Researcher: The target is an HPr domain-containing protein from Alteromonas, possibly just one domain of it, and the design is a 91-residue minibinder.

Target sequence: MIEYCKMPALLIEPLRRNILAKTPRIHMRNAYQLQYIAKSANLNLSLKNTRTERNANLTDVFELMLLGVRPNDMLELKVHIDDGQEHSKPVDDVIADVEQVLMTP

Starting binder: MSEKEIEEIVKIRRELEDFSFEKFREKVGGYSKEELIESLGKYLVNHSKKYPKLLSPKELEYAYKKAKEGDEKFLEVLLIIVDSIIELEKQ

In silico complex, binder last:
């Protein structure tokens, strides 16, 4: 029998989206833009830079700055969706907002 | 360190593919980790009030404290923050 009552919320596989970065780097301003997107949507979002292997939760501006992003890096956005959690914005719209920040030169 | 020296040192981080203090020191030479952190902190005290909406004083204080405790990731963070300010002052 499945022990679903004891499984953590992260057992649901996160949505993944690859983003080709066009920003020259992540600095204070665009790190705060990403944080605002995540907090406003009340979503658990993370980015991985596939070249540097670094990860960042979008609510942590220091982790975002440390991703080591350069133009044309492939970034993997993960959206961790908890069961029964209401989102203030459609997930696809949130992903588009993140893409807009990272693909701006 | 002078502000001109800080501006040159901050750009050196951009050239490193992977930041580490050892790689950074090979290019900049002559400075201990603590001397660098102190110089970056002084730069931030002198310049950050012009940009109050870019980084809260609480977050700046946290990053500086973590760097002083020896966390090299936060040394890199201080370099990135100073670089951001230098770029803003060119506008």
């Amino acid at each position: 029998m499945i022990e679903y009552c004891k499984m953590p919320a992260l057992l649901i596989e996160p949505l993944r989206r690859n983003i080709l970065a066009k920003t020259p780097r992540i600095h204070m301003r665009n790190a705060y833009q990403l944080q605002y997107i995540a907090k406003s949507a009340n979503l658990n979002l993370s980015l991985k830079n596939t070249r540097t292997e670094r990860n960042a939760n979008l609510t942590d501006v220091f982790e975002l700055m440390l991703l080591g992003v350069r133009p044309n890096d492939m970034l993997e956005l993960k959206v961790h969706i908890d069961d029964g959690q209401e989102h203030s914005k459609p997930v696809d719209d949130v992903i588009a907002d993140v893409e807009q920040v990272l693909m701006t030169p | 360190m002078s502000e001109k020296e800080i501006e040159e040192i901050v750009k050196i981080r951009r050239e490193l593919e992977d930041f580490s203090f050892e790689k950074f020191r090979e290019k900049v030479g002559g400075y201990s980790k603590e001397e660098l952190i102190e110089s970056l902190g002084k730069y931030l005290v002198n310049h950050s009030k012009k940009y109050p909406k870019l980084l809260s004083p609480k977050e700046l204080e946290y990053a500086y404290k973590k760097a002083k405790e020896g966390d090299e990731k936060f040394l890199e963070v201080l370099l990135i923050i100073v670089d951001s300010i230098i770029e803003l002052e060119k506008q």

What is the site like?

Modeller: The target's helices present a largely hydrophobic surface of M28, Y32, V61, F62, M65 and L66. The site also includes H27 and the positively charged R25, R29, R51, R54 and R70. All structures and binding changes here are computed predictions, not laboratory measurements. Each step mutates the template, meaning the best binder so far.

Researcher: Binder I81, in helix 5, rests against target M28. Does I81M leave affinity intact?

Modeller: Predicted affinity actually increases, so I81M enters the template. Methionine keeps the M28 contact, while binder L54, E59 and S84 gain contacts with target R29, F62 and H27, respectively. Binder D18 loses its salt bridge to target R54, and binder L55 leaves target Y32. The flexible, unbranched side chain may let the surfaces settle together better.

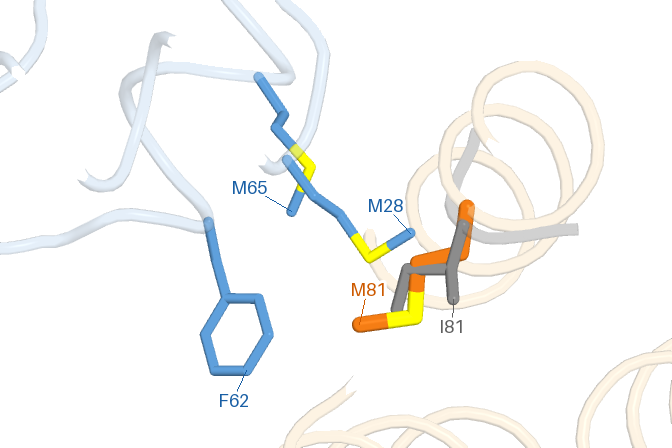
I81M beside target M28, F62 and M65, with the old side chain gray, the new one orange and target residues blue. Dashes in these pictures mark polar contacts in a single prediction; a bond that most other predictions lack is treated as absent in the text.

Researcher: Binder L16, in a loop, makes a backbone hydrogen bond with target R70. Which way does L16I shift affinity?

Modeller: Upward, by prediction, and L16I is kept. Isoleucine has no lasting target contact, and binder K73 leaves target L66, but binder E17 gains salt bridges to target R51 and R70. The branched residue may shape the loop so that its acidic neighbour faces those arginines.

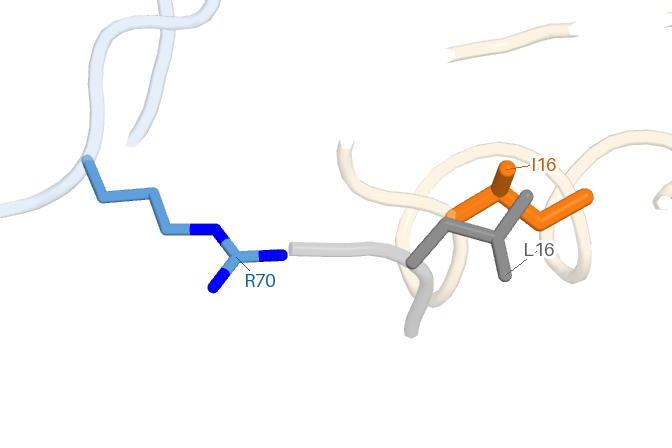
L16I with target R70.

Researcher: Binder E17 holds those bridges, while loop residue S56 grazes target Y32 and helix 5 residue L88 grazes target R29. Are E17N, S56G and L88F together enhancing, neutral or detrimental?

Modeller: Strongly detrimental to predicted binding, so the template stays. Binder N17 manages only a hydrogen bond to target R51, G56 remains marginal, and F88 has no stable contact. Binder R13 also nears the like-charged target R25. Losing the bridges plausibly matters, though the mutations are not separated.

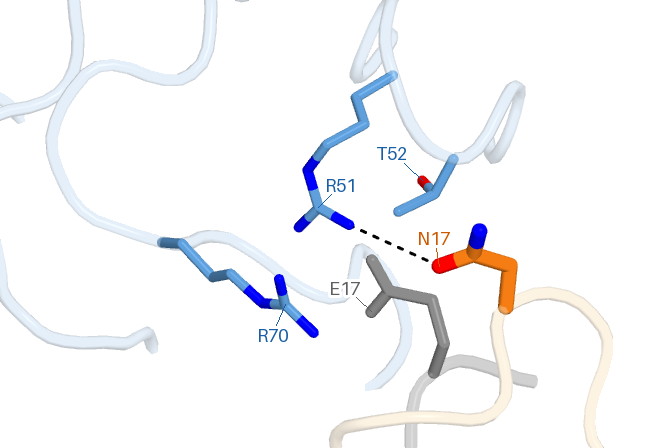
E17N with target R51, T52 and R70.

Researcher: Binder M81 lies against target M28. What is M81L likely to do to binding?

Modeller: It is predicted to diminish it, so methionine stays. Leucine touches target M28 and M65, but binder L54 loses target R29 and binder E59 loses target F62. Both contacts arrived with methionine, suggesting that a branched side chain seats the binder less well.

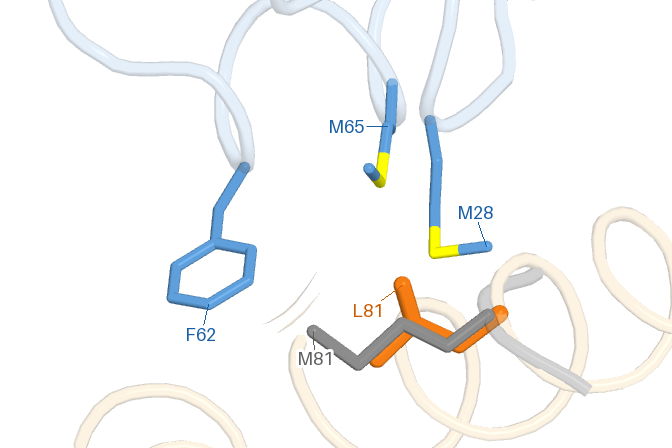
M81L with target M28, F62 and M65.

Researcher: Binder I6, in helix 1, has no persistent target contact. Does I6L help or hurt?

Modeller: Neither, in the prediction, and the template is unchanged. Binder M81 picks up target M65, but leucine itself stays off the interface, which probably explains the tolerance.

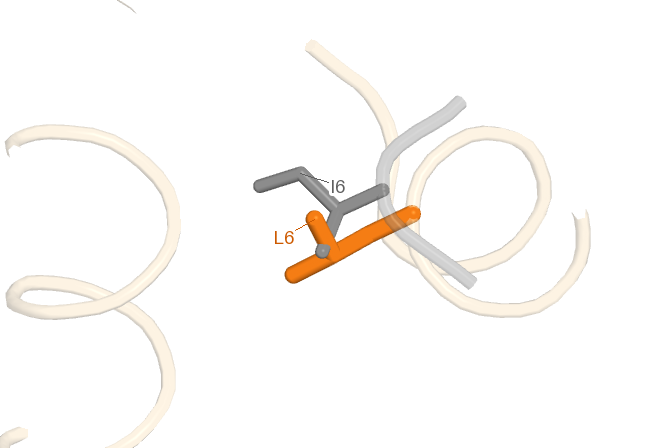
I6L, with no target residue near enough to draw.

Researcher: Binder V77, in helix 5, nestles against target F62 and L66. Does affinity survive V77F?

Modeller: No, predicted affinity drops sharply, and valine stays. The binder can no longer be placed reliably on the target, so there are no new contacts to interpret. The ring is probably too bulky for the space.

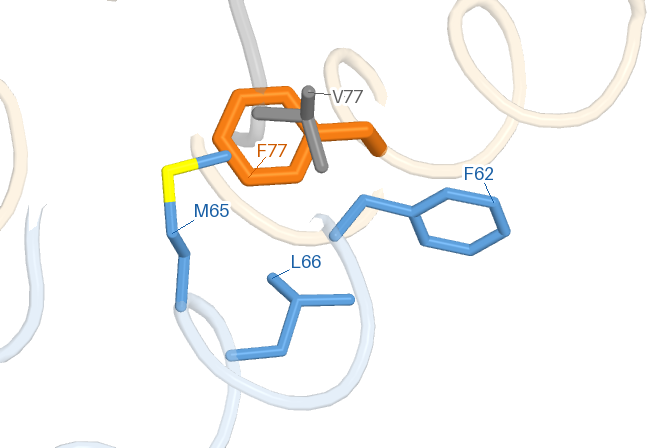
V77F with target F62, M65 and L66.

Researcher: Binder E17 pairs with target R51 and R70, binder V77 meets target F62 and L66, and S48 in binder helix 3 has no regular target partner. Which direction do E17D, S48A and V77L take affinity?

Modeller: Downward, as modelled, so none is kept. Aspartate retains both bridges and leucine adds target M65, yet binder L54 and E59 lose packing against target R29 and Y32, respectively. The larger leucine may nudge the surfaces apart, but its share is uncertain.

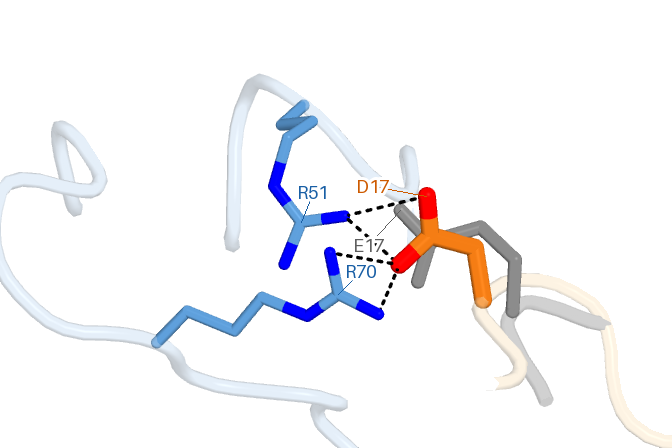
E17D with target R51 and R70.

Researcher: Binder L88 only brushes target R29. How would you classify L88V?

Modeller: Detrimental to predicted affinity, and it is dropped. Valine makes no consistent contact, while binder E87 gains a salt bridge to target R25. The contacts don't readily explain the decline; valine's weaker preference for helices might contribute.

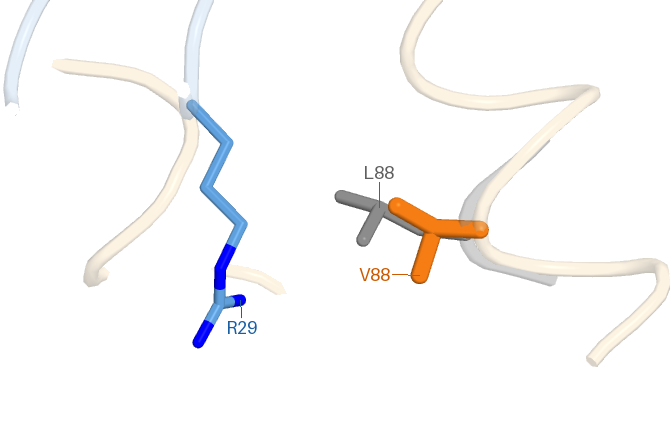
L88V with target R29.

Researcher: Binder loop residue L54 leans on target R29, which binder L88 brushes. Binder E59, in helix 4, hydrogen bonds to target Y32 and lies against it and F62. What are L54Y, E59N and L88M likely to do?

Modeller: They are expected to enhance binding, and all three join the template. Binder Y54 spreads across target M28, R29 and Y32, while N59 keeps only target F62 and M88 skims target M28. Binder M81 adds target M65, and binder Q91 hydrogen bonds to target R29. The broad tyrosine ring is a plausible contributor, but the credit belongs to the set.

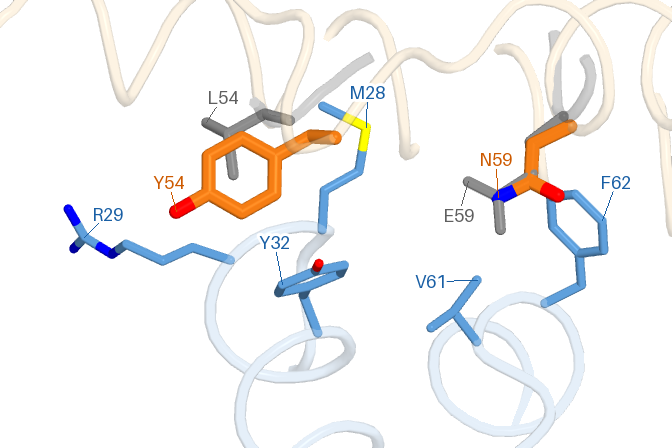
L54Y and E59N with target M28, R29, Y32, V61 and F62.

Researcher: Binder N59 now touches target F62. Does N59T help or hurt?

Modeller: Neither; predicted binding is about the same, and asparagine stays. Threonine also meets F62, so either small polar residue seems adequate.

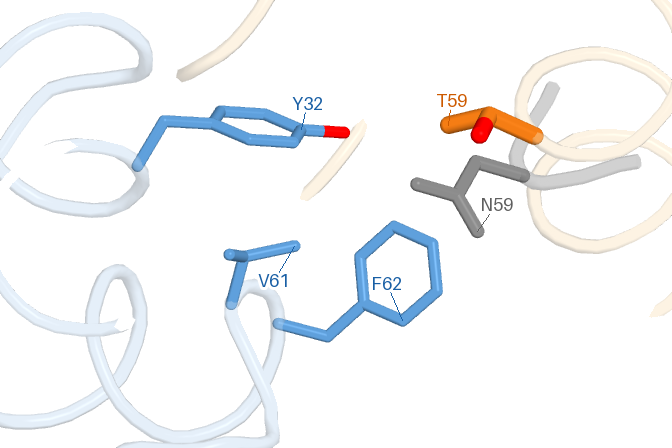
N59T with target Y32, V61 and F62.

Researcher: Binder E17 still bridges target R51 and R70. Does E17S leave affinity intact?

Modeller: No, computed affinity drops, so glutamate stays. Serine loses both bridges and scarcely reaches R70. With no other contacts changing, this suggests that a negative charge within reach of the arginines matters.

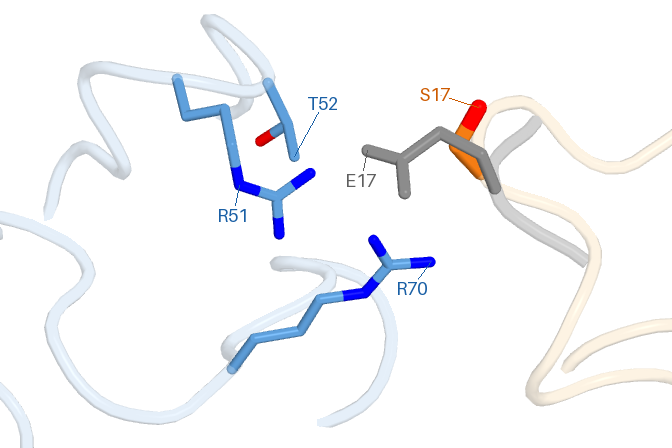
E17S with target R51, T52 and R70.

Researcher: Binder Y54 covers target M28, R29 and Y32, binder Y62 in helix 4 meets target F62, and binder M81 contacts target M28 and M65. Where do Y54F, Y62L and M81A send affinity?

Modeller: Steeply downward in the prediction, and the template stands. Binder F54 keeps the same partners, but L62 and A81 hardly reach the target. Binder S84 loses target H27, and binder Q91 its bond to target R29. Shrinking two side chains probably leaves the hydrophobic interface underfilled, though no mutation is isolated.

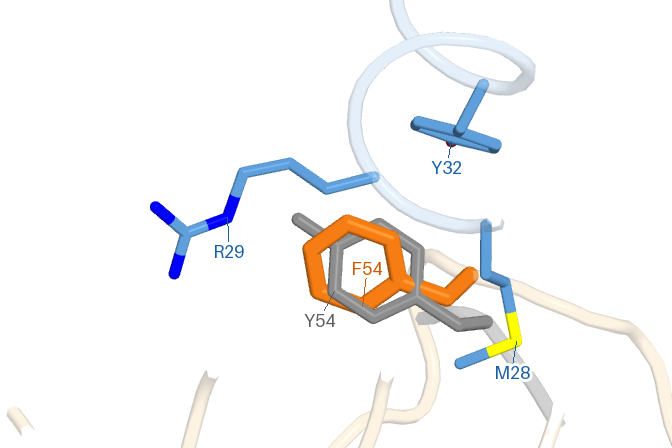
Y54F with target M28, R29 and Y32.

Researcher: Binder A63, in helix 4, touches target F62, and binder M81 touches target M28 and M65. Binder S84, in helix 5, sits against target H27 and M28, hydrogen bonding to the latter's backbone. Are A63V, M81Y and S84E enhancing, neutral or detrimental?

Modeller: Severely detrimental to predicted affinity, so all are discarded. Valine keeps its contact, tyrosine adds a hydrogen bond to target Y32, and glutamate adds hydrogen bonds and a salt bridge with target R29. However, binder L55 leaves target M28, and binder E76 loses its bridge to target R54. Three larger residues may gain local contacts while disturbing the overall fit.

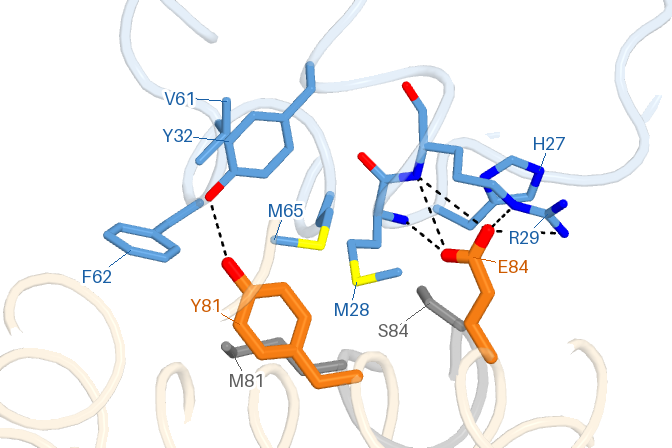
S84E and M81Y with target residues including H27, M28, R29, Y32 and M65.

Researcher: Binder F74, in helix 5, rests on target F62. What should F74Y do to binding?

Modeller: Likely nothing, by prediction, and it is not adopted. Tyrosine preserves the contact, so the added hydroxyl appears tolerated without being useful.

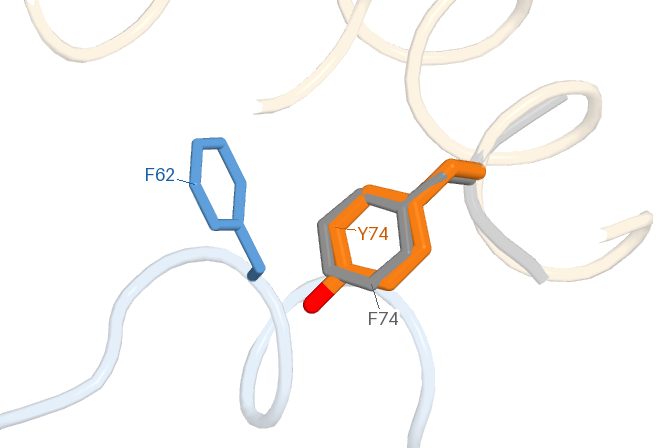
F74Y with target F62.

Researcher: Binder R14, in helix 1, lies against the like-charged target R25. Binder loop residue K53 grazes target Y32, and E87 in helix 5 touches target H27. Do R14Y, K53L and E87R help or hurt?

Modeller: They hurt predicted binding and are left out. Binder Y14 hydrogen bonds to target R25 and makes a backbone hydrogen bond with target R70, while L53 stays peripheral. Binder R87 now sits near target R25, and binder Q91 loses target R29. One repulsion may simply replace another, though the individual effects are unresolved.

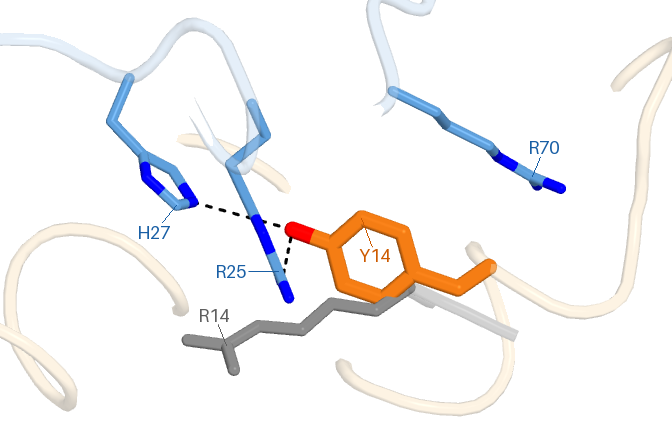
R14Y with target R25, H27 and R70.

Researcher: Binder I80, in helix 5, contacts target H27 and M65, while binder E17 has its arginine bridges and K53 skims target Y32. Is affinity intact after E17S, K53R and I80V?

Modeller: No, modelled affinity falls, and the template holds. Binder V80 keeps both partners and R53 remains marginal, but S17 forms neither bridge. Since E17S alone is also predicted to weaken binding, it could account for this.

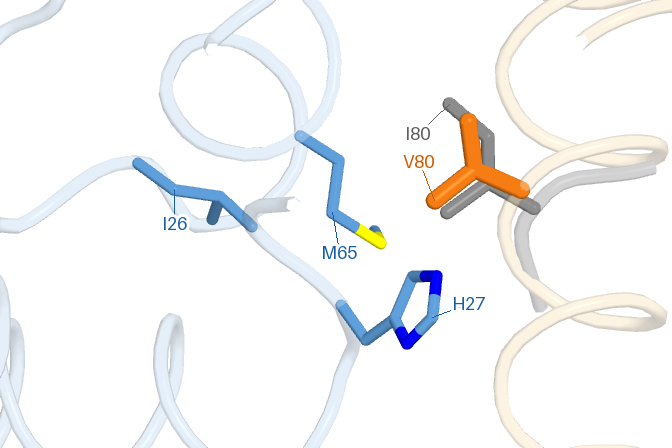
I80V with target I26, H27 and M65.

Researcher: Binder I85, in helix 5, only just reaches target M28. Which way does I85V move affinity?

Modeller: Neither way; expected affinity is about the same, and isoleucine stays. Valine makes similarly faint contact, so the missing methyl group probably contributes little.

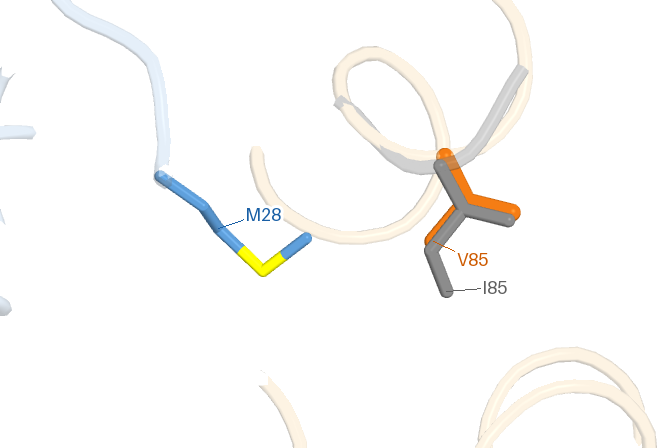
I85V with target M28.

Researcher: Binder E17 bridges target R51 and R70, its loop neighbour D18 again pairs with target R54, and the binder's terminal Q91 hydrogen bonds to target R29. How do you classify E17Y, D18N and Q91L?

Modeller: Detrimental, as predicted, so none is retained. Binder Y17 lies against target R51 and R70, both it and N18 hydrogen bond with R51, and binder L91 has no lasting contact. Binder D83 gains bonds to target R25 and H27. These gains apparently cannot replace the lost salt bridges and hydrogen bond, though no single mutation can be blamed.

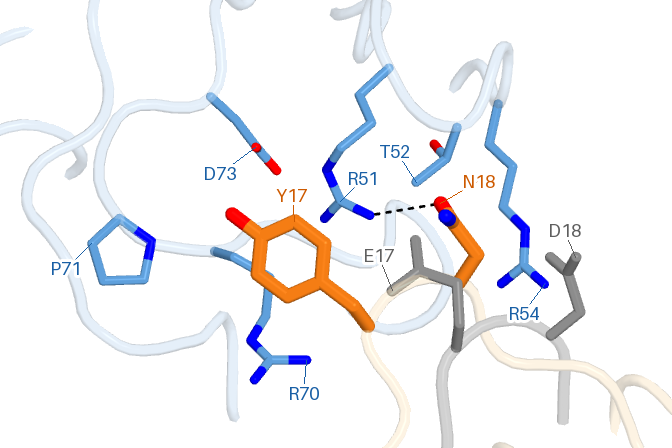
E17Y and D18N with target residues including R51, R54 and R70.

Researcher: Which design comes out best overall?

Modeller: The template carrying I81M, L16I, L54Y, E59N and L88M. Its predicted binding is far better than the starting binder's, and its interface is modelled with confidence.

Final binder: MSEKEIEEIVKIRREIEDFSFEKFREKVGGYSKEELIESLGKYLVNHSKKYPKYLSPKNLEYAYKKAKEGDEKFLEVLLIMVDSIIEMEKQ

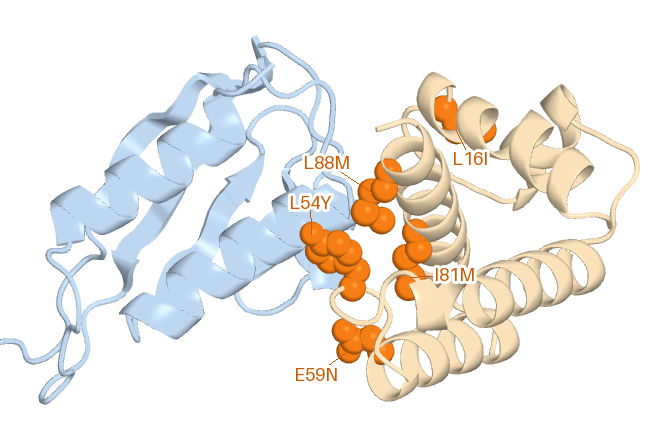
The final complex, with the target pale blue, the binder pale orange and side chains that differ from the start as orange spheres.

Researcher: What does this target want from a binder?

Modeller: The predictions favor a closely fitted hydrophobic centre. Flexible binder M81 suits target M28 and M65, compact binder V77 suits target F62 and L66, and binder I80 covers target H27 and M65. Binder N59, Y62, A63 and F74 gather around target F62. An aromatic ring at binder position 54 spans target M28, R29 and Y32, although its benefit appears only in combination, and small, polar binder S84 bonds to the backbone of target M28.

Around that centre, they favor acids facing arginines: binder E17 against target R51 and R70, perhaps positioned by I16, and binder D18 and E76 against target R54. Conservative swaps at binder positions 6, 59, 74 and 85 make little predicted difference. The predictions disfavor removing the charge at binder position 17, a bulky ring at 77, branched residues at 81 and valine at 88. They also disfavor shrinking or enlarging several central side chains at once, even when that adds contacts.